# A helical minibinder against the Sin1 CRIM domain

The surface this binder covers is made mostly of loops, with a short helical stretch. Part of it is a cluster of phenylalanines, and beside that runs a strip of aspartates and glutamates. It belongs to the CRIM domain of Sin1, a subunit of target of rapamycin complex 2 in Schizosaccharomyces pombe.

Target sequence: TSALRALLEHKENSSQNGPLAENFATFSGHAESNALRLNIYFPSSESPSKPLFVELRKNVLVSEAIGYILLQYVNQQLVPPIEDEAQNPNYWNLRIVEDDGELDEDFPALDRVGPLSKFGFDAFALVKATPAQIKENQ

Starting binder, 88 residues: MNEQEVRAELAKLLRQQAIYQKALRFRQARLRSYQGSGDRSSSMKRAIADRKALIAKTKKKLRKIKRQIAETEVELAEAMARRRRSSS

This is the structural model for those sequences.
């Protein structure tokens, strides 16, 4: 029972992300040979120049990718932890990055309803949405 | 890389080129707007200089992408020649 209890606790801890996992885990490209293989930067993290590698389904929309990326940030326990309130894809946007994950103010946030693959980049940044953008994203 | 993989890489580079070409046009238009404003303040002069530097970086990125496209086109020609030899 001790081993079973440990297994159940591990499974419960793995699903602690709840709504993010329920809504976005399905977009994983883990088992797909044609997955999008991306490096994602997090300018709001304590390591803004260190990307996180993610694999997404080829046909994922930008909005779906944002949710999956947020799930990976939480699952990988990147710092600082994202507050529960901000574990909502509408609080974030995805943007094209320059060298080393640098943002360019002239590149707007990606259109959330478009397929991510159309941009032809292997790297993006997940950035905090402004209050006006959060309202628009809802 | 096989022919299909090289074609996919070329397609990615062409999409990147289009995005930076559009960015260049936008950045050049904004520079023209600043220069045409008639504002001769120190802050406007700094904004113009910053915009010119950004345009130069954009052109440098486009030159790199153009070189990568040319290299990938050579690889495609080589892959097509290898495929033709294998199928005859």
């Amino acid at each position: 029972t001790s081993a079973l209890r440990a297994l159940l606790e591990h499974k419960e801890n793995s699903s602690q992300n709840g709504p993010l996992a329920e809504n976005f885990a399905t977009f994983s490209g883990h088992a797909e040979s044609n997955a999008l293989r991306l490096n994602i930067y997090f300018p709001s993290s304590e390591s803004p120049s260190k990307p996180l590698f993610v694999e997404l389904r080829k046909n994922v929309l930008v909005s779906e990718a944002i949710g999956y990326i947020l799930l990976q940030y939480v699952n990988q326990q990147l710092v600082p932890p994202i507050e529960d309130e901000a574990q909502n894809p509408n609080y974030w946007n995805l943007r094209i990055v320059e060298d080393d994950g640098e943002l360019d103010e002239d590149f707007p946030a990606l259109d959330r309803v478009g397929p991510l693959s159309k941009f032809g980049f292997d790297a993006f940044a997940l950035v905090k949405a402004t209050p006006a953008q959060i309202k628009e994203n809802q | 890389m096989n022919e299909q993989e090289v074609r996919a890489e070329l397609a990615k580079l062409l999409r990147q080129q289009a995005i930076y070409q559009k960015a260049l046009r936008f950045r050049q238009a904004r520079l023209r707007s600043y220069q045409g404003s008639g504002d001769r303040s120190s802050s406007m002069k700094r904004a113009i200089a910053d915009r010119k530097a950004l345009i130069a970086k954009t052109k440098k990125k486009l030159r790199k992408i153009k070189r990568q496209i040319a290299e990938t086109e050579v690889e495609l020609a080589e892959a097509m020649a290898r495929r033709r030899r294998s199928s005859s």

All structures and outcomes here come from computation, not from measurement.

The binder's first helix supplies most of the starting interface. Its Q16, I19, Y20 and A23 meet the aromatic patch formed by target F107, F119 and F121, while its R27 and R30 pair with the acidic loop around target D106. From the second helix, R51 and K61 reach target D106 and D99. Each variant is made from the running best and compared with it, and every replacement is in the binder.

## I19→L/R51→Y/A56→V/K61→M

I19 rests on target F107, F119 and F121. R51 and K61 form salt bridges with target D106 and D99, and A56 has no lasting contact. The thing to know about this combination is that it is predicted to weaken the interaction, so the starting design stays.

The model cannot place the variant reliably. Removing positive charges that face an acidic surface is a plausible cause, but no single replacement can be blamed.

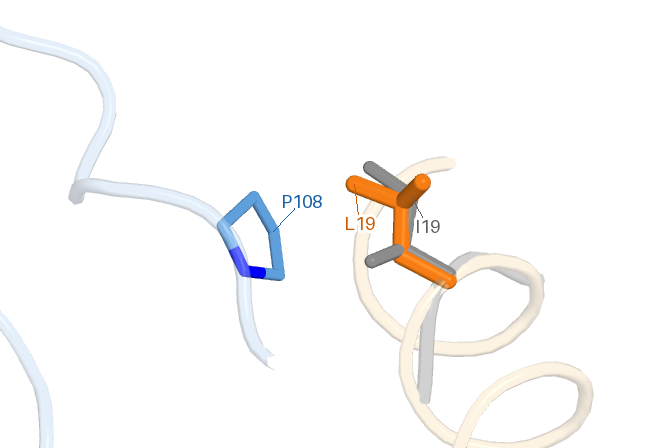
I19→L near target P108, with the old binder laid onto the new pose; the old side chain is gray, the new one orange and the target blue. These views use one predicted model apiece and draw its polar contacts as dashes; the discussion ignores those that don't recur across predictions.

## R15→T/I19→L/R30→K/S33→G

Along the first helix, R15 leans on target K118, I19 sits in the aromatic patch, R30 pairs with target D106, and S33 has no regular partner. All told, this variant is predicted to bind more weakly, and it is dropped.

Its position on the target is uncertain. Leucine branches differently from isoleucine, and lysine offers fewer hydrogen bonds than arginine, so even these conservative replacements could contribute.

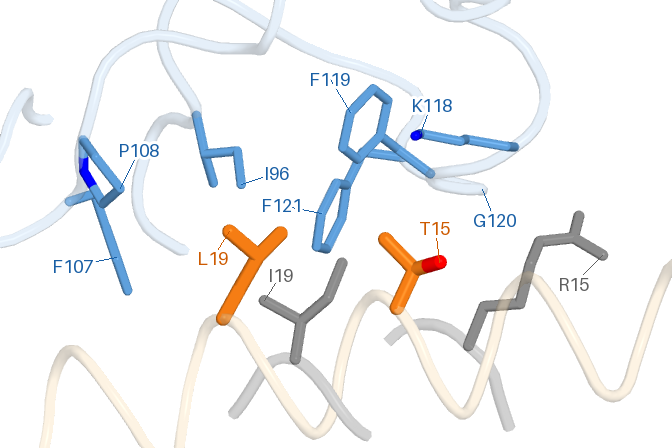
I19→L and R15→T, with target residues including F107, K118, F119 and F121.

## Q16→A

Q16, in the first helix, hydrogen-bonds to the backbone of target G120 and lies against target F121. With Q16→A in place, predicted binding falls, and the glutamine is kept.

No dependable arrangement emerges. A methyl group can neither make the hydrogen bond nor cover much of the ring, which suggests that one or both roles matter.

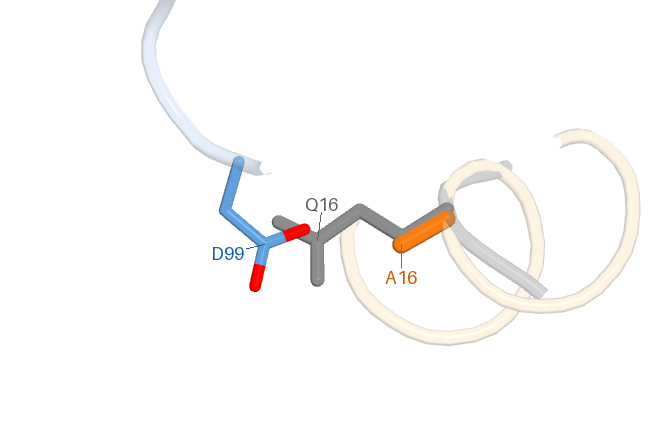
Q16→A near target D99, with the old binder laid onto the new pose.

## K12→S/I19→V/R27→K/L54→Y

K12 grazes target G120, and L54 grazes target D104 and D106. I19 occupies the aromatic patch, while R27 forms salt bridges with both of those aspartates. Upon these replacements, the complex is expected to form less readily, and none is retained.

The new contacts cannot be read with confidence. Valine may underfill the patch, and lysine may span neighbouring carboxylates less well than arginine does.

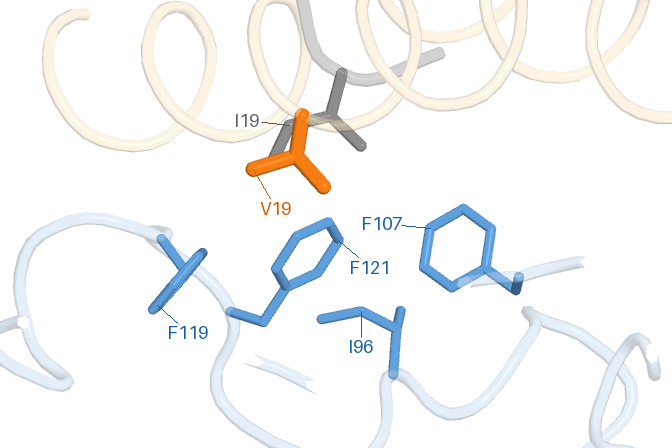
I19→V with target I96, F107, F119 and F121.

## R30→N

R30 reaches from the first helix to form a salt bridge with target D106. The thing to know about R30→N is that it weakens the modelled interaction, so the arginine stays.

The variant finds no convincing placement. Asparagine is shorter and neutral, so the acidic loop probably needs charge, reach or both from this position.

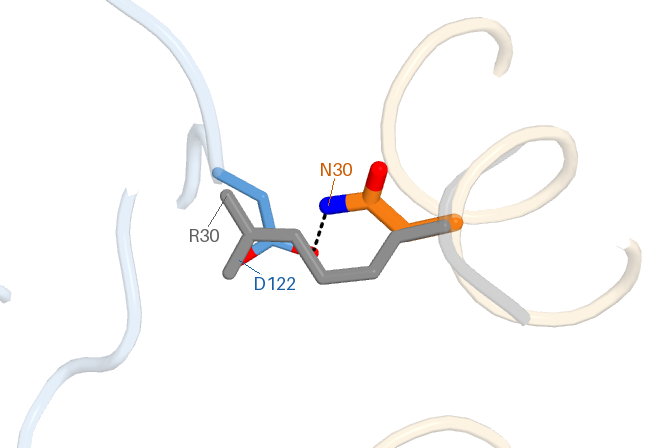
R30→N near target D122, with the old binder laid onto the new pose.

## A8→E/K12→Q/R15→T

These positions lie on successive turns early in the first helix. A8 has no lasting contact, K12 brushes target G120, and R15 rests on target K118. All told, the variant is predicted to bind far more strongly, and it becomes the running best.

E8 forms a salt bridge with target K58. Q12 hydrogen-bonds to the backbone of target S117 and fits against target K118, F119 and G120, while T15 settles on F119. Binder Q16 gains a hydrogen bond to the backbone of target F119, although I19 loses touch with target F121.

A likely reading is that two positive side chains suit a lysine-bearing surface poorly, whereas an acid and neutral polar groups complement its charge and exposed backbone. The credit belongs to the three replacements together.

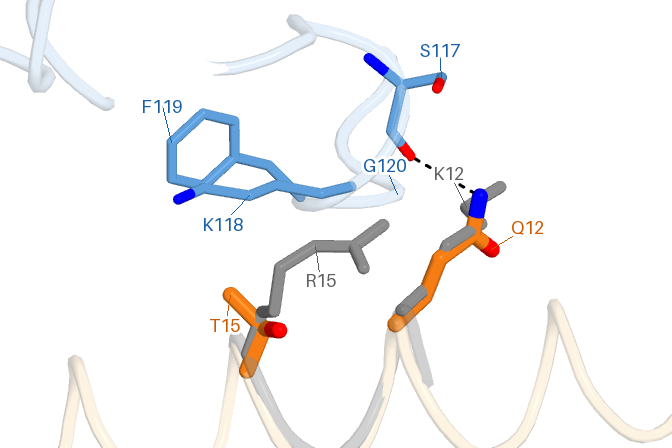
K12→Q and R15→T with target S117, K118, F119 and G120, the old binder laid onto the new pose.

## F26→V/R32→A/R51→Y

F26 only skims target D106, R51 forms a salt bridge with it, and R32 has no regular partner. With these replacements in place, predicted binding stays about level, and the running best is unchanged.

V26 and A32 make no lasting contact, and Y51 hydrogen-bonds to target D106. Binder K61 regains a salt bridge with target D99, while Y20 leaves target F121. These gains and losses may roughly cancel.

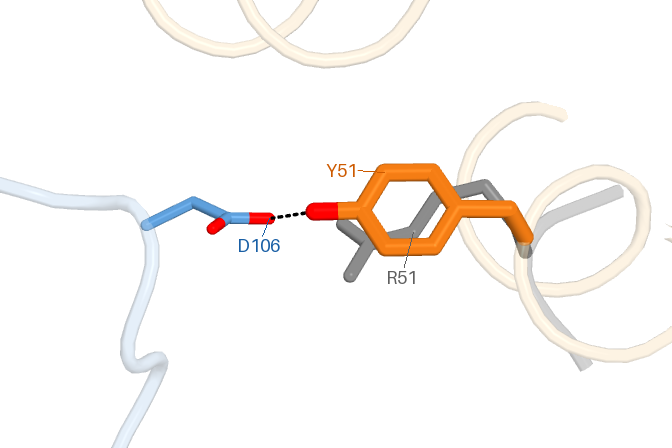
R51→Y beside target D106.

## Q16→W/A23→F/R27→N

Q16 bonds to the backbone of target F119 and touches F121, A23 lies against target F107, and R27 pairs with target D104 and D106. Upon these replacements, the complex is predicted to form far less readily, and the variant is set aside.

There is no trustworthy pose to inspect. Two bulky rings may crowd a closely fitted helix face, while asparagine gives up the charge facing the acidic loop. Their separate costs are unknown.

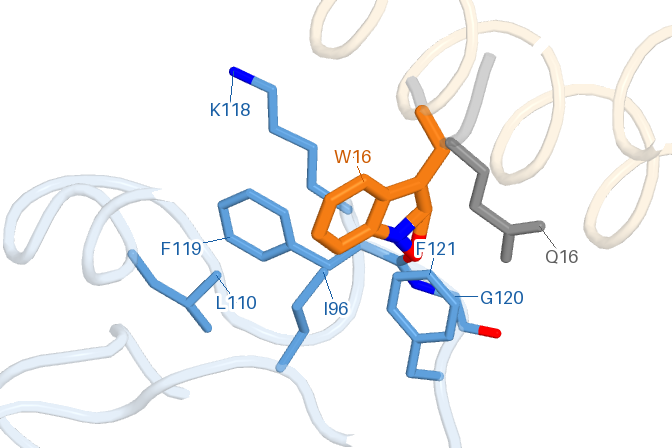
Q16→W with target residues including K118, F119, G120 and F121.

## R51→Y

Here R51, the second helix's salt-bridge partner for target D106, is replaced alone. The thing to know about R51→Y is that it leaves the predicted interaction much as it was, so it is not adopted.

The tyrosine only brushes D106, and binder K61 again picks up target D99. The lost bridge seems dispensable, perhaps because binder R27 and R30 already serve the same loop.

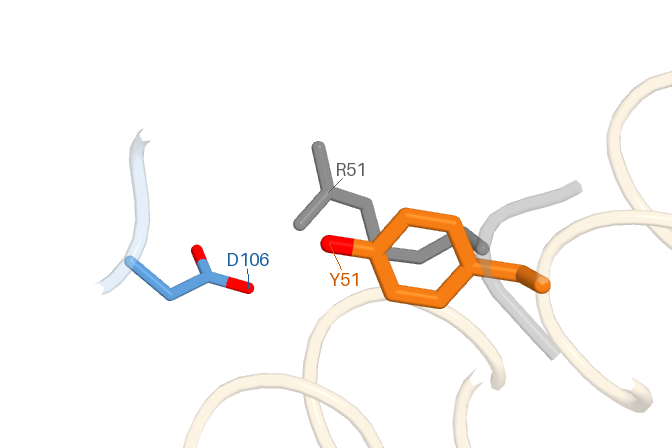
The single replacement R51→Y beside target D106.

## S43→A

S43 sits in the second helix without a lasting target contact. All told, the S43→A variant binds about the same in the model, and the serine stays.

Alanine makes no contact either. It generally favors a helix more than serine does, but no benefit shows here.

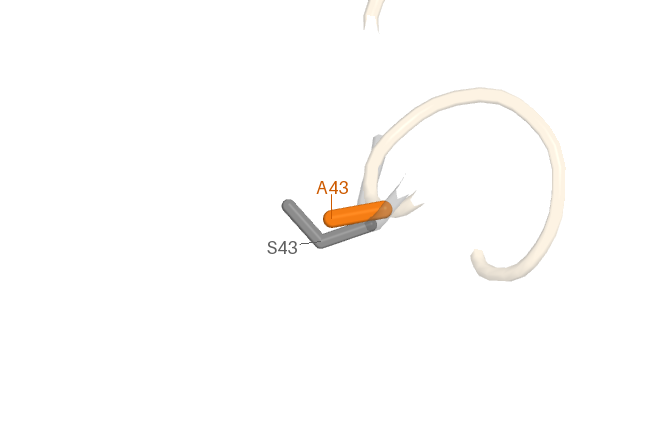
S43→A, with no target residue close enough to draw.

## R63→A

R63, farther along the second helix, also has no regular partner on the target. With R63→A in place, predicted binding rises slightly, and this variant becomes the running best.

A63 likewise stays out of the interface, so the contacts do not explain the small gain.

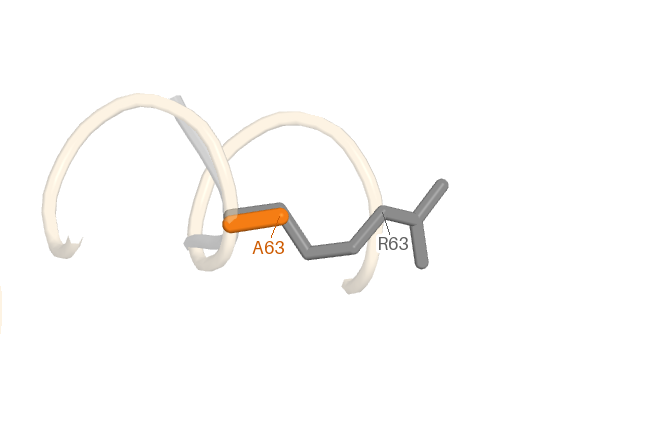
R63→A, with no target residue near enough to show.

## K45→R

K45 is another second-helix residue that does not engage the target. Upon K45→R, the complex is expected to form about as readily, and the running best stands.

The arginine keeps the charge and finds no partner. Binder R27 gains a contact with target F107, without evident benefit.

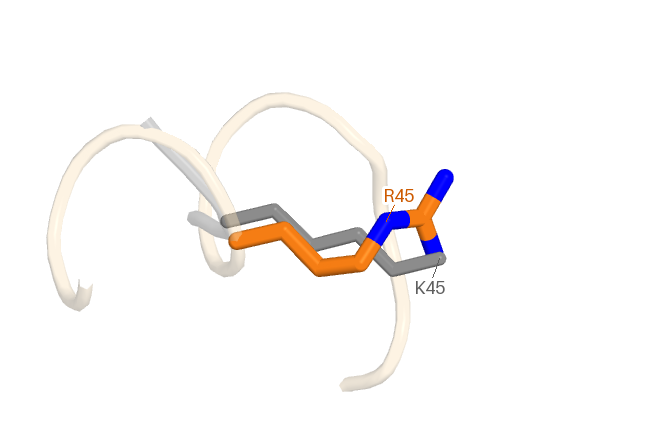
K45→R, with no target residue within drawing distance.

## I19→Y

In the running best, I19 nestles among target I96, F107 and F119. The thing to know about I19→Y is that it greatly weakens the predicted interaction, so the isoleucine is kept.

Tyrosine touches the same residues. Binder T15 even gains target K118, and binder K57 meets target E98 and forms a salt bridge with target E102. The contacts alone therefore do not explain the loss. A large ring with a polar hydroxyl may fit poorly in this hydrophobic site.

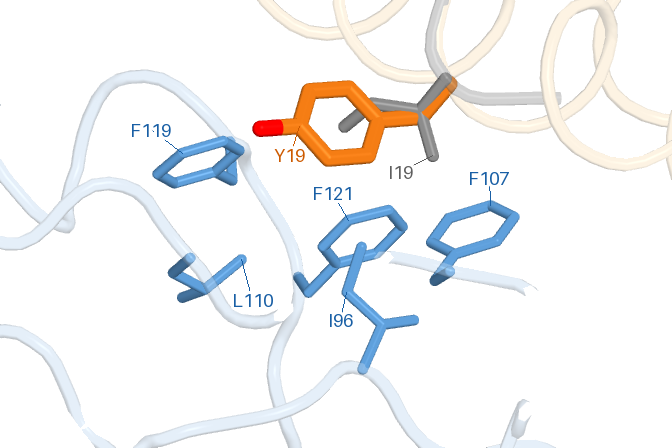
I19→Y with target I96, F107, L110, F119 and F121.

## E8→D/I19→L/F26→V/R30→K

E8 pairs with target K58, and I19 fills the hydrophobic site. F26 lies against target D106, with which R30 forms a salt bridge. All told, this variant is predicted to bind far more weakly, and it is discarded.

Every charge is preserved, yet the binder has no well-defined placement. Aspartate may be too short to reach target K58, and lysine may not reproduce the hydrogen bonding of arginine, though neither idea is tested alone.

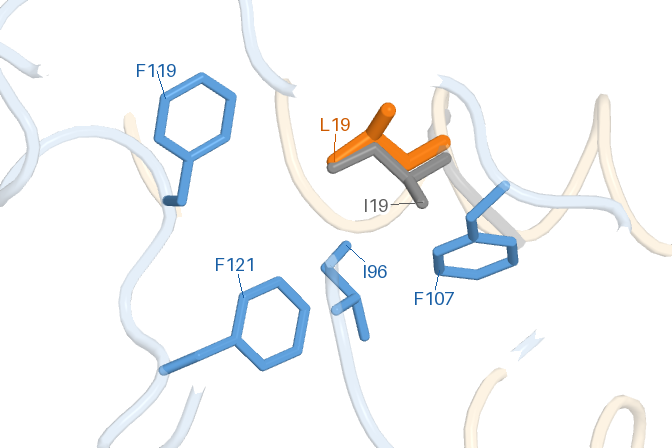
I19→L with target I96, F107, F119 and F121.

## I19→L/S42→A/K60→R/R84→A

I19 contacts target I96, F107 and F119, whereas S42, K60 and R84 in the second helix have no lasting partners. With these replacements in place, computed binding stays about level, and they are not carried forward.

L19 keeps target F107 and F119 and trades I96 for F121, while the other new residues remain unengaged. Binder Y20 leaves target F121 and hydrogen-bonds to target E98, and binder K57 and K61 pair with target D99 and E98, respectively. Leucine thus appears tolerable, which suggests that the earlier losses involving I19→L owe more to the accompanying replacements.

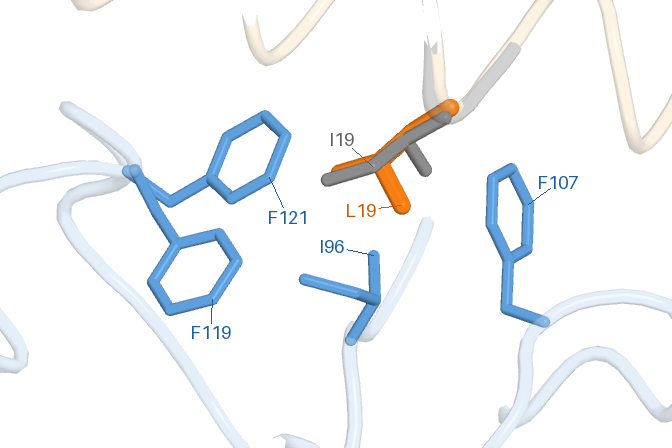
I19→L in this variant, among target I96, F107, F119 and F121.

## Q12→Y

Q12 hydrogen-bonds to the backbone of target S117 and lies against target F119 and G120. Upon Q12→Y, the complex is predicted to form far less readily, and the glutamine stays.

The model settles on no reliable pose. Tyrosine probably cannot put a hydrogen-bonding group where the flexible amide sits, and its ring may crowd the target backbone.

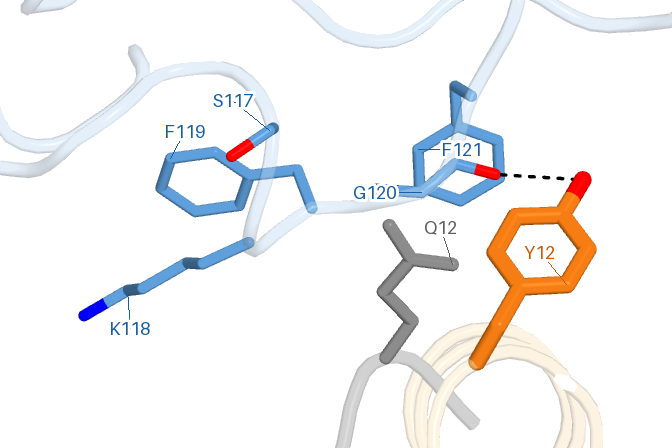
Q12→Y with target S117, K118, F119, G120 and F121.

## F26→V/S33→G/K45→R/A56→V

F26 rests against target D106. S33 in the first helix and K45 and A56 in the second have no regular contacts. The thing to know about this combination is that it slightly strengthens the predicted interaction, making it the running best.

V26 still touches target D106, so a ring seems unnecessary there, and the other new residues remain outside the interface. Binder K57 gains a salt bridge with target D99. That may help, but the same bridge appears in an earlier variant with no gain, and no one replacement can be credited.

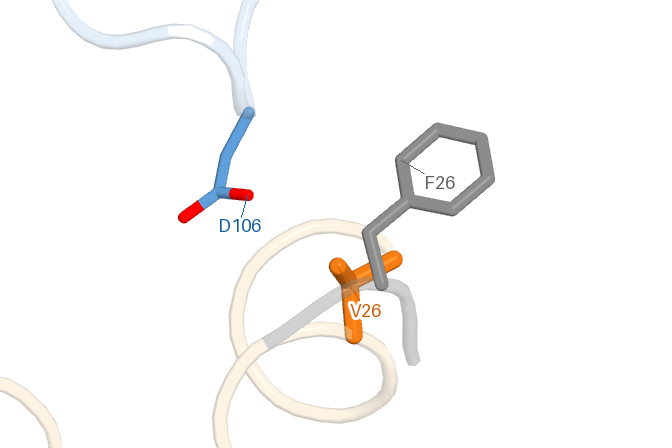
F26→V beside target D106.

## The resulting design

The overall best carries A8→E/K12→Q/R15→T/F26→V/S33→G/K45→R/A56→V/R63→A. It is predicted to bind far better than the starting design, with moderate confidence in the modelled interface.

Final sequence: MNEQEVREELAQLLTQQAIYQKALRVRQARLRGYQGSGDRSSSMRRAIADRKALIVKTKKKLAKIKRQIAETEVELAEAMARRRRSSS

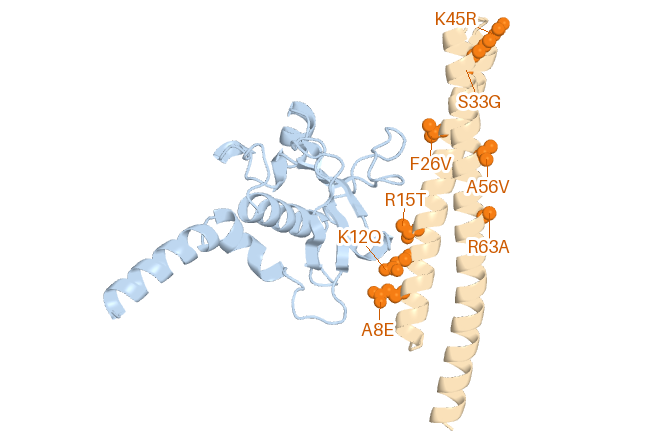
The whole final complex, with the target pale blue, the binder pale orange and side chains that differ from the start as orange spheres.

## What this target wants from a binder

The predictions favor a helix whose chemistry changes along its length to match the target. At one end, E8 pairs with target K58, Q12 and Q16 hydrogen-bond to the backbone of target S117 and F119, and a compact T15 lies on F119. The one large predicted gain comes from changing positions 8, 12 and 15 together.

In the middle, the predictions favor a medium-sized aliphatic side chain at binder position 19, isoleucine or apparently leucine, against target F107 and F119. Binder Y20 and the small A23 complete the cover of the aromatic patch.

At the acidic loop they favor arginines. In the final design, R27 pairs with target D104 and D106, and R30 with target E105. From the second helix, R51 and K57 add salt bridges to target D106 and D99, although position 51 also accepts tyrosine.

The predictions argue against tyrosine at binder positions 12 and 19, alanine at 16 and asparagine at 30, each of which is costly alone. Bulky rings at 16 and 23, aspartate at 8, lysine at 27 or 30 and asparagine at 27 are suspect, but appear only in combinations. Replacements away from the interface move predicted binding slightly at most.